# Fitting a helical minibinder to a Crinkler effector domain

The target was a Crinkler effector protein N-terminal domain-containing protein from Mortierellaceae. The surface covered by the binder included a tryptophan on a strand, a polar helical patch, a leucine-bearing loop flanked by lysines, and an acidic stretch. The starting design, 78 residues long, met this surface mainly through its third helix, with its second helix against the loop and its first near the acidic residues.

Target sequence: MVKIWCLVNGQSSSQAFSVVIDASATIEDLKDAIKDKKLLSSKFNDIAADGLTLWRVSIPVKEEDEDDDENDDDEEDPPIMLDSVPEKKKLRSTSKISRVFRAELPEETIHVIVQLPQSGNATYCSMQAF

Starting binder sequence: SKEKKMKKMLKKKFEYSEKQFEKLEEKNKDSKRFQLLKKLYERLYKEFYEGGGEMTLREIQGDLYDVMEVLEEFAEQN

Here is the predicted structure of the unmutated complex.
């Protein structure tokens, strides 16, 4: 089993979540697991798991941001935008977990960015007045 | 320590969420989605306060933030 840290595009690192998946599974299975984790989120409503786009990244989640003794986390970390991530690779649904995520996933690191199709704007769906 | 800071922050988030659930209960008691959300919240509450070692603090944080996001959706409907 592999624990993969994921973040929805546009959220801060404090909103990262983990998914545990078999190393013999595929990225398609990872999309299913992410959808199940986000079952109640309205952002994921009406989006089939295969509508998610996953990006392989390596973004450290650091608390060494020069010490935050003033306040634990009243200040929200800035959102992480996919466009701002320099080293990223779009994952194909048929790829195996074991080939995408090598045996050593670094700790305290976001491994996957989850990109949703914009439910209202990605394809003019909101302009079609759902 | 970082762990103590995270626990302190999470306690504040749990306290805030508890108040929100109380405010929203009457209006949303017939909502299946709200009741499932409440179940998830109660599980996280038990993991955080009663322990058991099944979830790390980061896992609890991520799941609680998901609950809080959905809870805000319910609050905005009212």
């Amino acid at each position: 089993m592999v624990k993969i840290w994921c973040l929805v595009n546009g959220q801060s690192s404090s909103q990262a979540f983990s998914v545990v998946i078999d190393a013999s599974a595929t990225i398609e299975d990872l999309k299913d697991a992410i959808k199940d984790k986000k079952l109640l989120s309205s952002k994921f409503n009406d989006i089939a798991a295969d509508g998610l786009t996953l990006w392989r990244v390596s973004i450290p989640v650091k608390e060494e941001d020069e010490d935050d003794d003033e306040n634990d986390d009243d200040e929200e970390d800035p959102p992480i935008m996919l466009d701002s991530v320099p080293e990223k690779k779009k994952l194909r649904s048929t790829s195996k977990i074991s080939r995408v995520f090598r045996a050593e996933l670094p700790e305290e690191t976001i491994h996957v960015i989850v990109q949703l199709p914009q439910s209202g704007n990605a394809t003019y769906c909101s302009m079609q007045a759902f | 320590s970082k762990e103590k800071k995270m626990k302190k922050m999470l306690k504040k988030k749990f306290e805030y969420s508890e108040k929100q659930f109380e405010k929203l209960e009457e209006k949303n008691k017939d909502s299946k989605r709200f009741q499932l959300l409440k179940k998830l919240y109660e599980r996280l509450y038990k993991e955080f306060y009663e322990g058991g070692g099944e979830m790390t603090l980061r896992e609890i944080q991520g799941d609680l933030y998901d609950v809080m996001e959905v809870l805000e959706e319910f609050a905005e409907q009212n």

All structures were modeled, so every effect on binding is a prediction rather than a measurement. Each variant was made by mutating the best design so far, and all mutations were in the binder.

## 1. Arg33→Glu and Leu36→Phe

Both mutations fell in the second helix, where Arg33 hydrogen-bonded to the backbone of target Leu40 and Leu36 rested against the same residue. The variant was predicted to bind worse and was dropped. No reliable placement emerged. Glutamate cannot donate arginine's hydrogen bond, and phenylalanine may have crowded the loop, but their effects could not be separated.

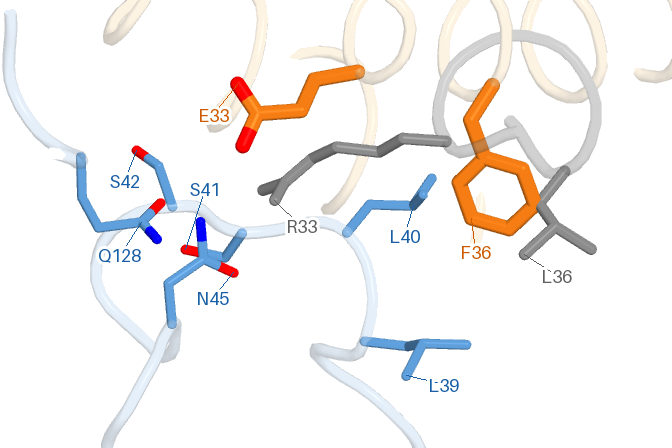
Arg33→Glu and Leu36→Phe, with old side chains gray, new ones orange, and target residues, including Leu39, Leu40, Ser41 and Ser42, blue. These views use one predicted model apiece and draw its polar contacts as dashes; the text goes by what most predictions agree on, which may be fewer bonds.

## 2. Glu73→Lys

Glu73, in the third helix, hydrogen-bonded to target Ser42. Following its mutation to lysine, predicted binding was reduced, and the starting design stayed. The new contacts were uncertain, though the added positive charge may have been unwelcome near target Lys43.

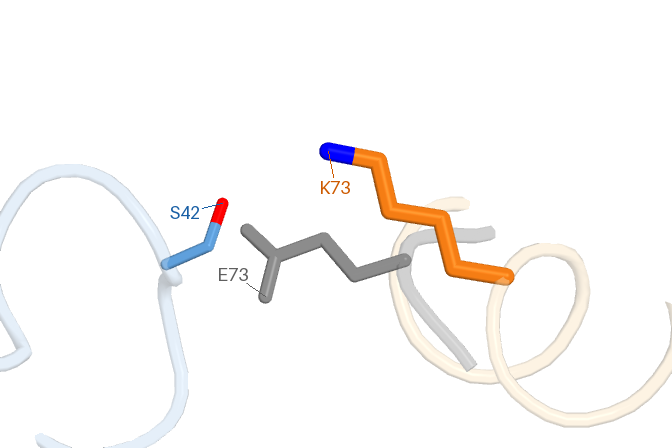
Glu73→Lys beside target Ser42.

## 3. Arg33→Val

Valine replaced the arginine that reached the backbone of target Leu40. The model suggested that this hindered recognition, and it was not kept. The binder could not be placed with confidence. Valine's short, nonpolar side chain offers a backbone carbonyl no hydrogen bond, a plausible cause.

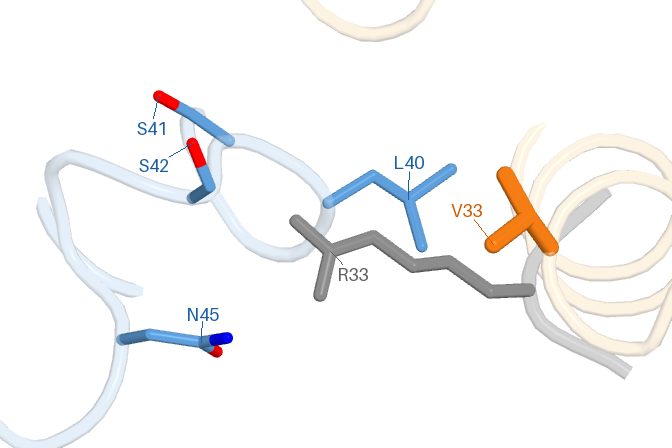
Arg33→Val overlaid on the earlier design's pose, near target Leu40, Ser41, Ser42 and Asn45.

## 4. Arg58→Met

Arg58, in the third helix, lay against target Trp5 and formed salt bridges with target Glu63 and Glu108. The methionine variant was predicted to bind better and became the best design so far.

Met58 nestled among target Trp5, Val61 and Glu108. Elsewhere, binder Glu73 gained a hydrogen bond to the backbone of target Ser42, and the binder's own Leu40 lost touch with target Leu40. In this design, flexible nonpolar packing apparently outweighed the salt bridges, which often contribute little when exposed to water.

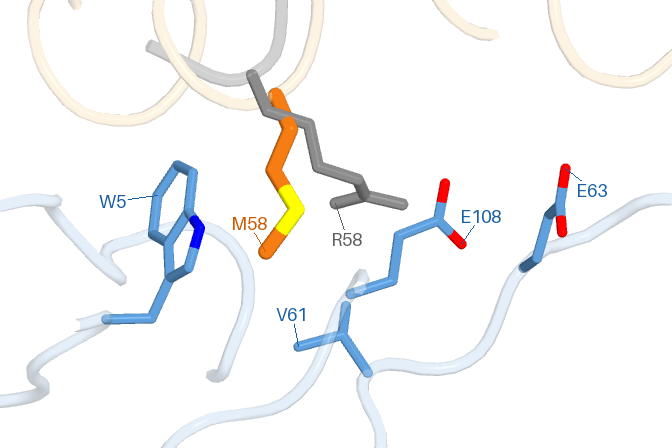
Arg58→Met among target Trp5, Val61, Glu63 and Glu108.

## 5. Arg33→Val and Gln61→Met

Arg33 leaned on target Leu40 and bonded to its backbone, while Gln61, in the third helix, touched target Ser14. Following the two mutations, predicted binding was greatly reduced, and both were discarded. No dependable complex emerged. Valine had already been unfavorable alone, but in a different design, so methionine's share remained unknown.

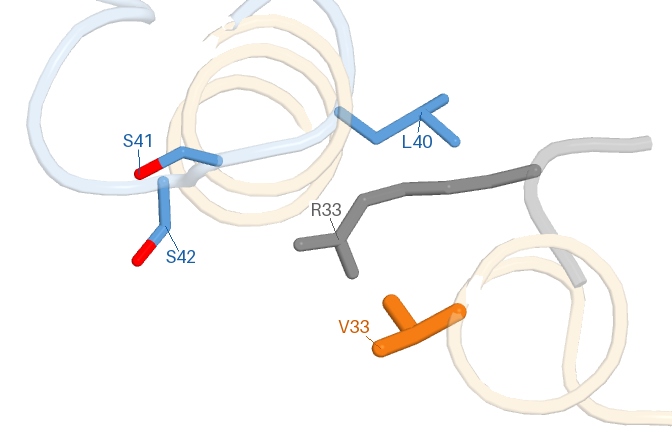
Arg33→Val superimposed on the earlier design's pose, with target Leu40, Ser41 and Ser42.

## 6. Arg33→Ser

A small polar residue replaced the arginine at target Leu40. Modeling suggested that this severely hindered recognition, so arginine stayed. The binding arrangement was unresolved. Serine can donate a hydrogen bond but is much shorter, so reach probably mattered as well as polarity.

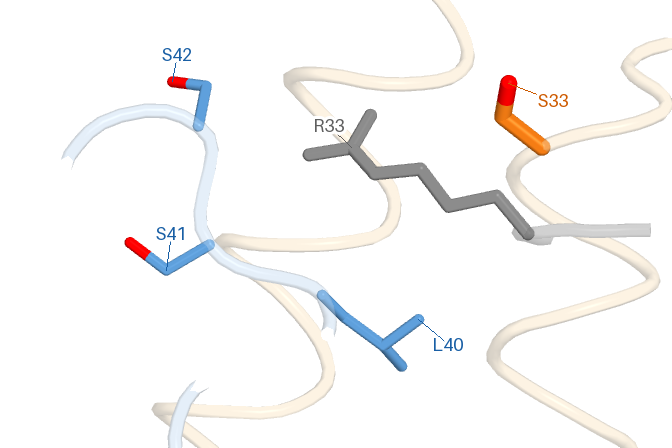
Arg33→Ser overlaid on the earlier design's pose, with target Leu40, Ser41 and Ser42.

## 7. Val70→Thr

Val70, in the third helix, sat against target Leu40. The threonine variant was expected to bind about equally and was not adopted. Thr70 only grazed that leucine. Binder Tyr65 gained a hydrogen bond to target Gln15, while binder Glu73 lost its bond to the backbone of target Ser42. These small changes may have balanced out.

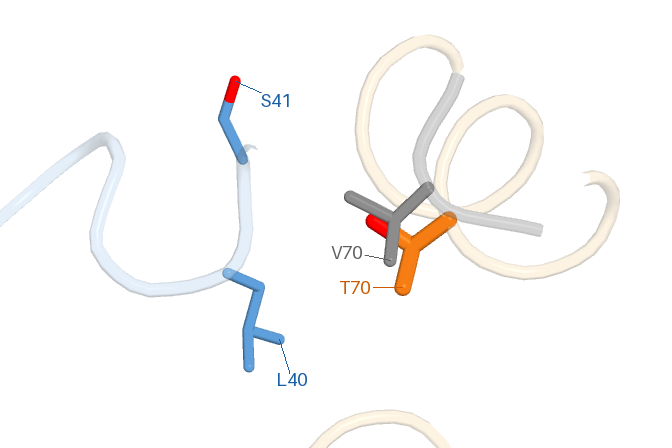
Val70→Thr next to target Leu40 and Ser41.

## 8. Tyr65→Phe and Glu73→Met

In the third helix, Tyr65 covered target Ser14 and Gln15, and Glu73 hydrogen-bonded to the side chain and backbone of target Ser42. After both mutations, computed binding fell sharply, and the pair was rejected. There was no trustworthy pose to inspect. Both removed hydrogen-bonding groups facing a polar surface, and either or both could have been responsible.

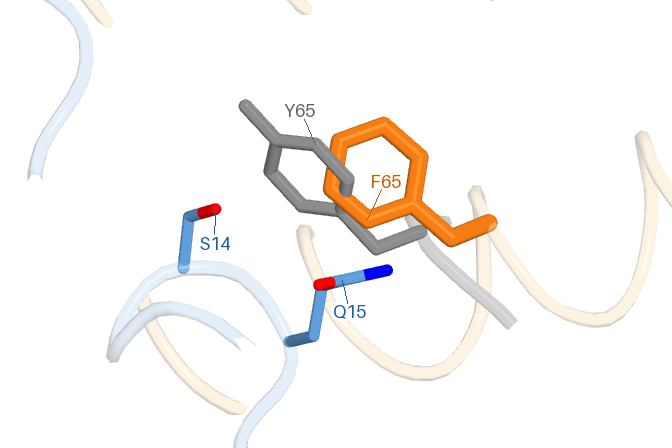
Tyr65→Phe beside target Ser14 and Gln15.

## 9. Asp66→Tyr

Asp66, in the third helix, lay against target Lys38 and formed a salt bridge with it. The tyrosine variant was predicted to bind far better and became the best design so far, retaining Met58.

Tyr66 pressed against target Lys38 and Leu40 and hydrogen-bonded to the backbone of target Lys38, Leu39, Leu40 and Ser41. Binder Glu69 gained a bond to target Ser41, although binder Met58 and Asp63 lost their respective contacts with target Glu108 and Lys37. The ring probably filled space beside the loop while carrying its hydroxyl to backbone groups beyond aspartate's reach.

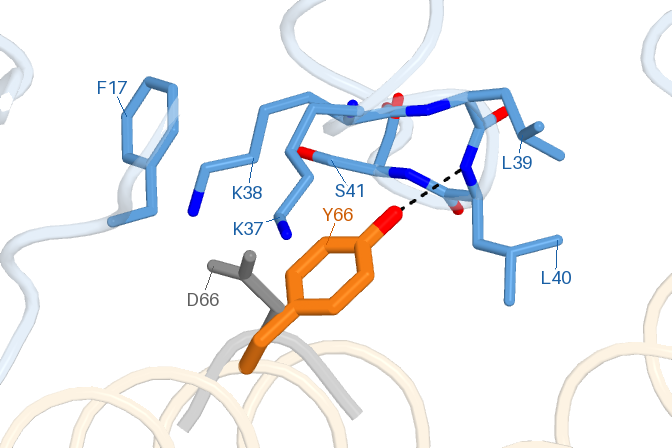
Asp66→Tyr with target Phe17 and the stretch from Lys37 to Ser41.

## 10. Leu36→Ala

Alanine shortened the second-helix leucine that rested on target Leu40. The model suggested little effect on recognition, and Leu36 was retained. Ala36 still touched the target leucine, and binder Tyr66 added contact with target Ser41, so a large side chain seemed unnecessary at position 36.

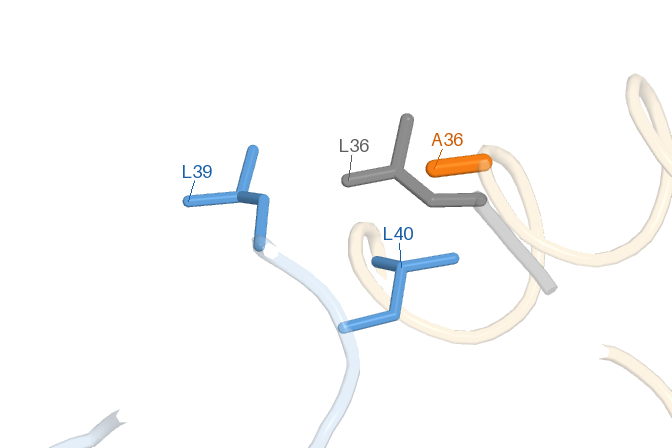
Leu36→Ala facing target Leu39 and Leu40.

## 11. Lys2→Arg

Lys2, in the first helix, now lay against target Glu64. The arginine variant was predicted to bind about equally and was set aside. Arg2 merely brushed target Glu63, and binder Leu37 lost contact with target Leu40. Keeping the charge without forming a salt bridge apparently offered little.

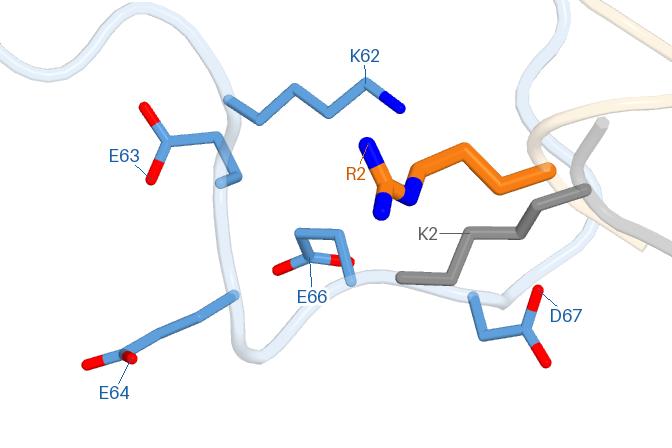
Lys2→Arg near target Glu63, Glu64, Glu66 and Asp67.

## 12. Gln61→His

Gln61 rested against target Ser14. Following its mutation to histidine, predicted binding was much reduced, and glutamine stayed. His61 touched the same serine, so the contacts did not explain the loss. A rigid ring may have fitted less comfortably than a flexible amide.

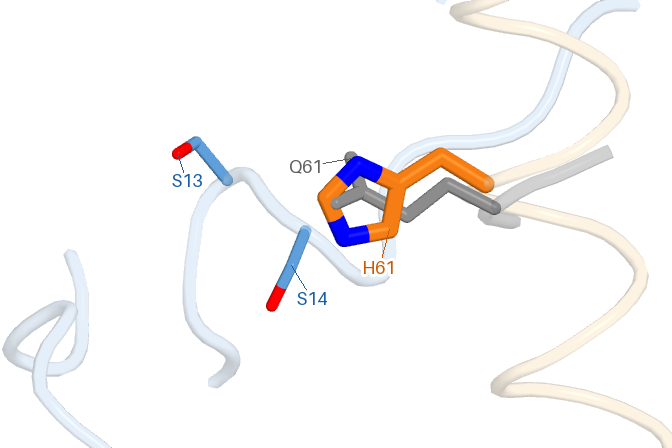
Gln61→His beside target Ser13 and Ser14.

## 13. Met58→Arg

This mutation restored the original arginine where Met58 touched target Trp5 and Val61. The model suggested that recognition was essentially unaffected, and methionine remained. Arg58 met target Trp5, bonded to the backbone of target Lys62 and formed a salt bridge with target Glu108. These polar contacts may have compensated for lost packing, and methionine's earlier advantage seemed to depend on the surrounding design.

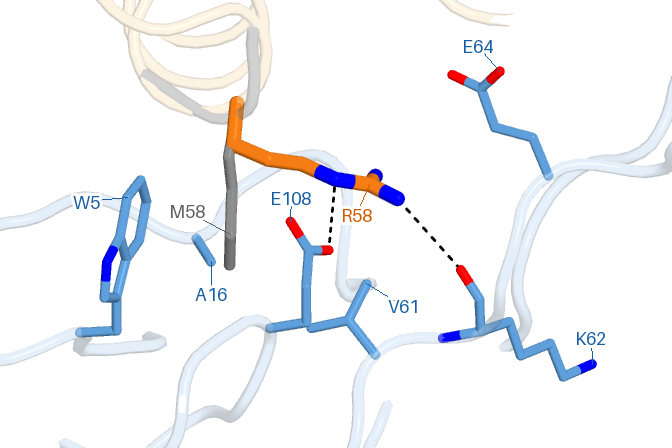
Met58→Arg among target Trp5, Val61, Lys62 and Glu108.

## 14. Glu73→Ser

Glu73 held target Ser42 through packing and hydrogen bonds. The serine variant was expected to bind about as well and was not carried forward. Ser73 made no lasting contact, and the binder shifted, bringing its Lys5, Met58 and Asp63 to target Asp72, Glu108 and Lys37, respectively. Those gains may have covered the loss. The earlier lysine therefore probably did more harm than simply removing a hydrogen bond.

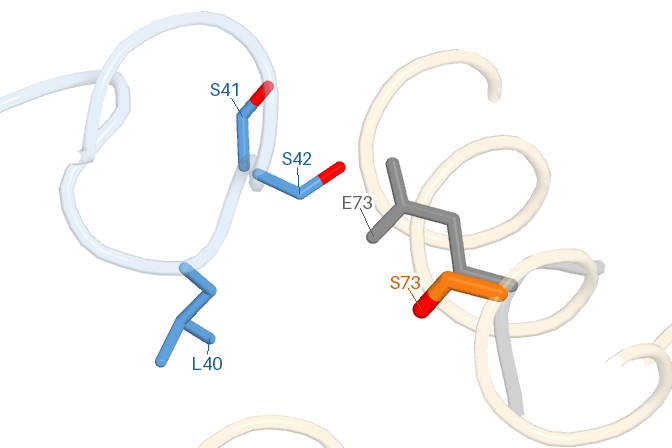
Glu73→Ser near target Leu40, Ser41 and Ser42.

## 15. Met58→Trp

Tryptophan replaced the methionine lying against target Trp5 and Val61. Following this mutation, modeled binding was reduced, so Met58 stayed. Trp58 touched both residues and target Glu108 too, leaving no obvious explanation in the contacts. Its bulky, rigid ring may have been harder to accommodate than methionine or arginine.

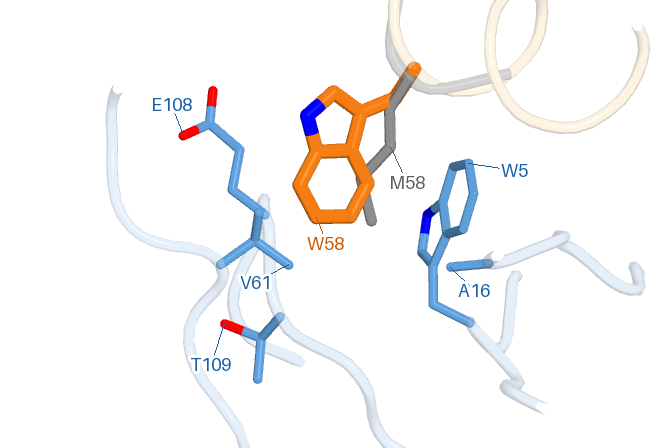
Met58→Trp among target Trp5, Ala16, Val61 and Glu108.

## 16. Tyr65→Gln

Tyr65 spanned target Ser14 and Gln15. The glutamine variant was predicted to bind about equally and was not kept. Gln65 touched only target Gln15. Binder Met58, Asp63 and Tyr66 picked up contacts with target Glu108, Lys37 and Ser41, respectively, while binder Glu69 lost its bond to that serine. An aromatic ring appeared dispensable at position 65.

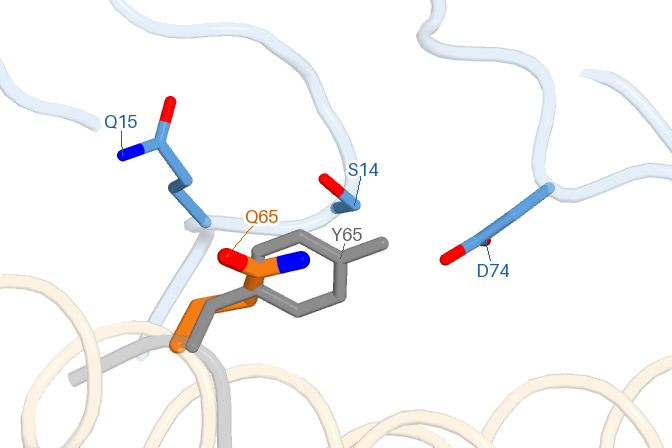
Tyr65→Gln with target Ser14, Gln15 and Asp74.

## 17. Lys2→Arg and Ser17→Ala

In the first helix, Lys2 touched target Glu64, while Ser17 had no persistent target contact. Following the two mutations, predicted binding was enhanced, and this became the best design so far.

Arg2 formed salt bridges with target Glu63 and Glu108, and Ala17 remained without a partner. Binder Lys13 and Asp63 gained salt bridges with target Glu76 and Lys37, respectively. Binder Met58 regained target Glu108, while binder Glu69 lost its bond to target Ser41. Alanine favors helices and may have steadied this one beside the acidic stretch. However, it was never tested alone, and Lys2→Arg alone had been neutral, so the gain belonged to the pair.

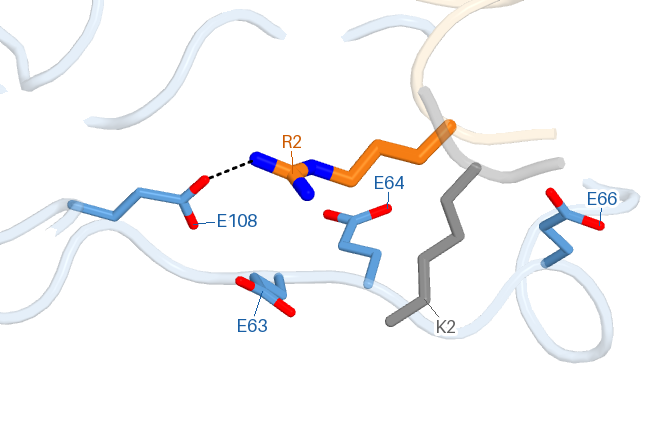
Lys2→Arg near target Glu63, Glu64, Glu66 and Glu108.

## 18. Met58→Arg and Tyr66→Gln

Met58 contacted target Trp5, Val61 and Glu108, while Tyr66 engaged the target backbone from Lys38 to Ser41. The model suggested that replacing both strongly hindered recognition, and the variant was dropped.

Arg58 kept target Trp5 and formed a salt bridge with target Glu108. Gln66 bonded to target Lys38 and the backbone of target Lys37 but no longer reached the loop beyond. Binder Arg33 added packing against target Leu40, binder Gln61 bonded to the backbone of target Ser14, and binder Glu69 lost a bond to target Gln11. Since Met58→Arg alone had been neutral in the preceding design, losing tyrosine was the likelier cause, though it was not isolated.

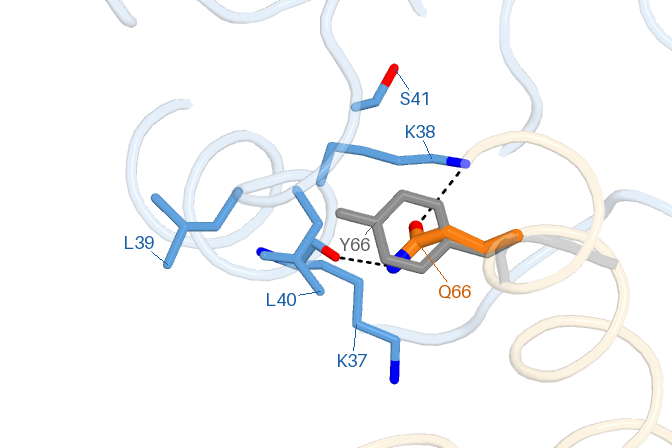
Tyr66→Gln along target Lys37, Lys38, Leu39, Leu40 and Ser41.

## The final design and what the target favors

Variant 17 was the best overall, carrying Lys2→Arg, Ser17→Ala, Arg58→Met and Asp66→Tyr. It was predicted to bind far better than the starting design, with a confidently modeled interface.

Final binder sequence: SREKKMKKMLKKKFEYAEKQFEKLEEKNKDSKRFQLLKKLYERLYKEFYEGGGEMTLMEIQGDLYYVMEVLEEFAEQN

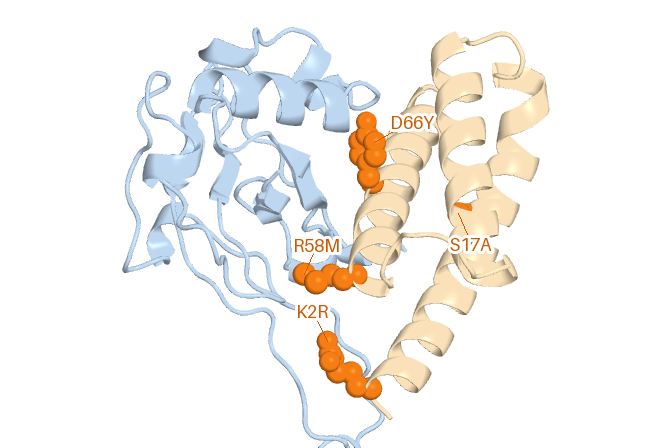
The final complex, with the target pale blue, the binder pale orange, and side chains that differ from the start as orange spheres.

Above all, the predictions favored side chains able to reach the backbone of the target's Leu40 loop: tyrosine at binder position 66, combining packing with hydrogen bonds, and arginine at 33, a long donor. Binder Leu36, Leu37 and Val70 supplied nonpolar contact around that leucine, although alanine at 36 and threonine at 70 were tolerated.

Beside target Trp5, they favored a long, flexible residue at binder position 58, with methionine matching or beating arginine. Against target Ser14 and Gln15, they preferred glutamine at binder position 61 and accepted tyrosine or glutamine at 65. Complementary charges completed the modeled interface: binder Glu59, Asp63 and Glu69 faced target lysines, while binder Arg2 and Lys13 faced target glutamates. Arginine at position 2 helped only alongside alanine at 17.

The binder changes that the predictions disfavored were short side chains at 33, tryptophan at 58, histidine at 61 and lysine at 73, where serine was acceptable. They also argued against stripping the polar groups from 65 and 73 together, or giving up Met58 and Tyr66 together.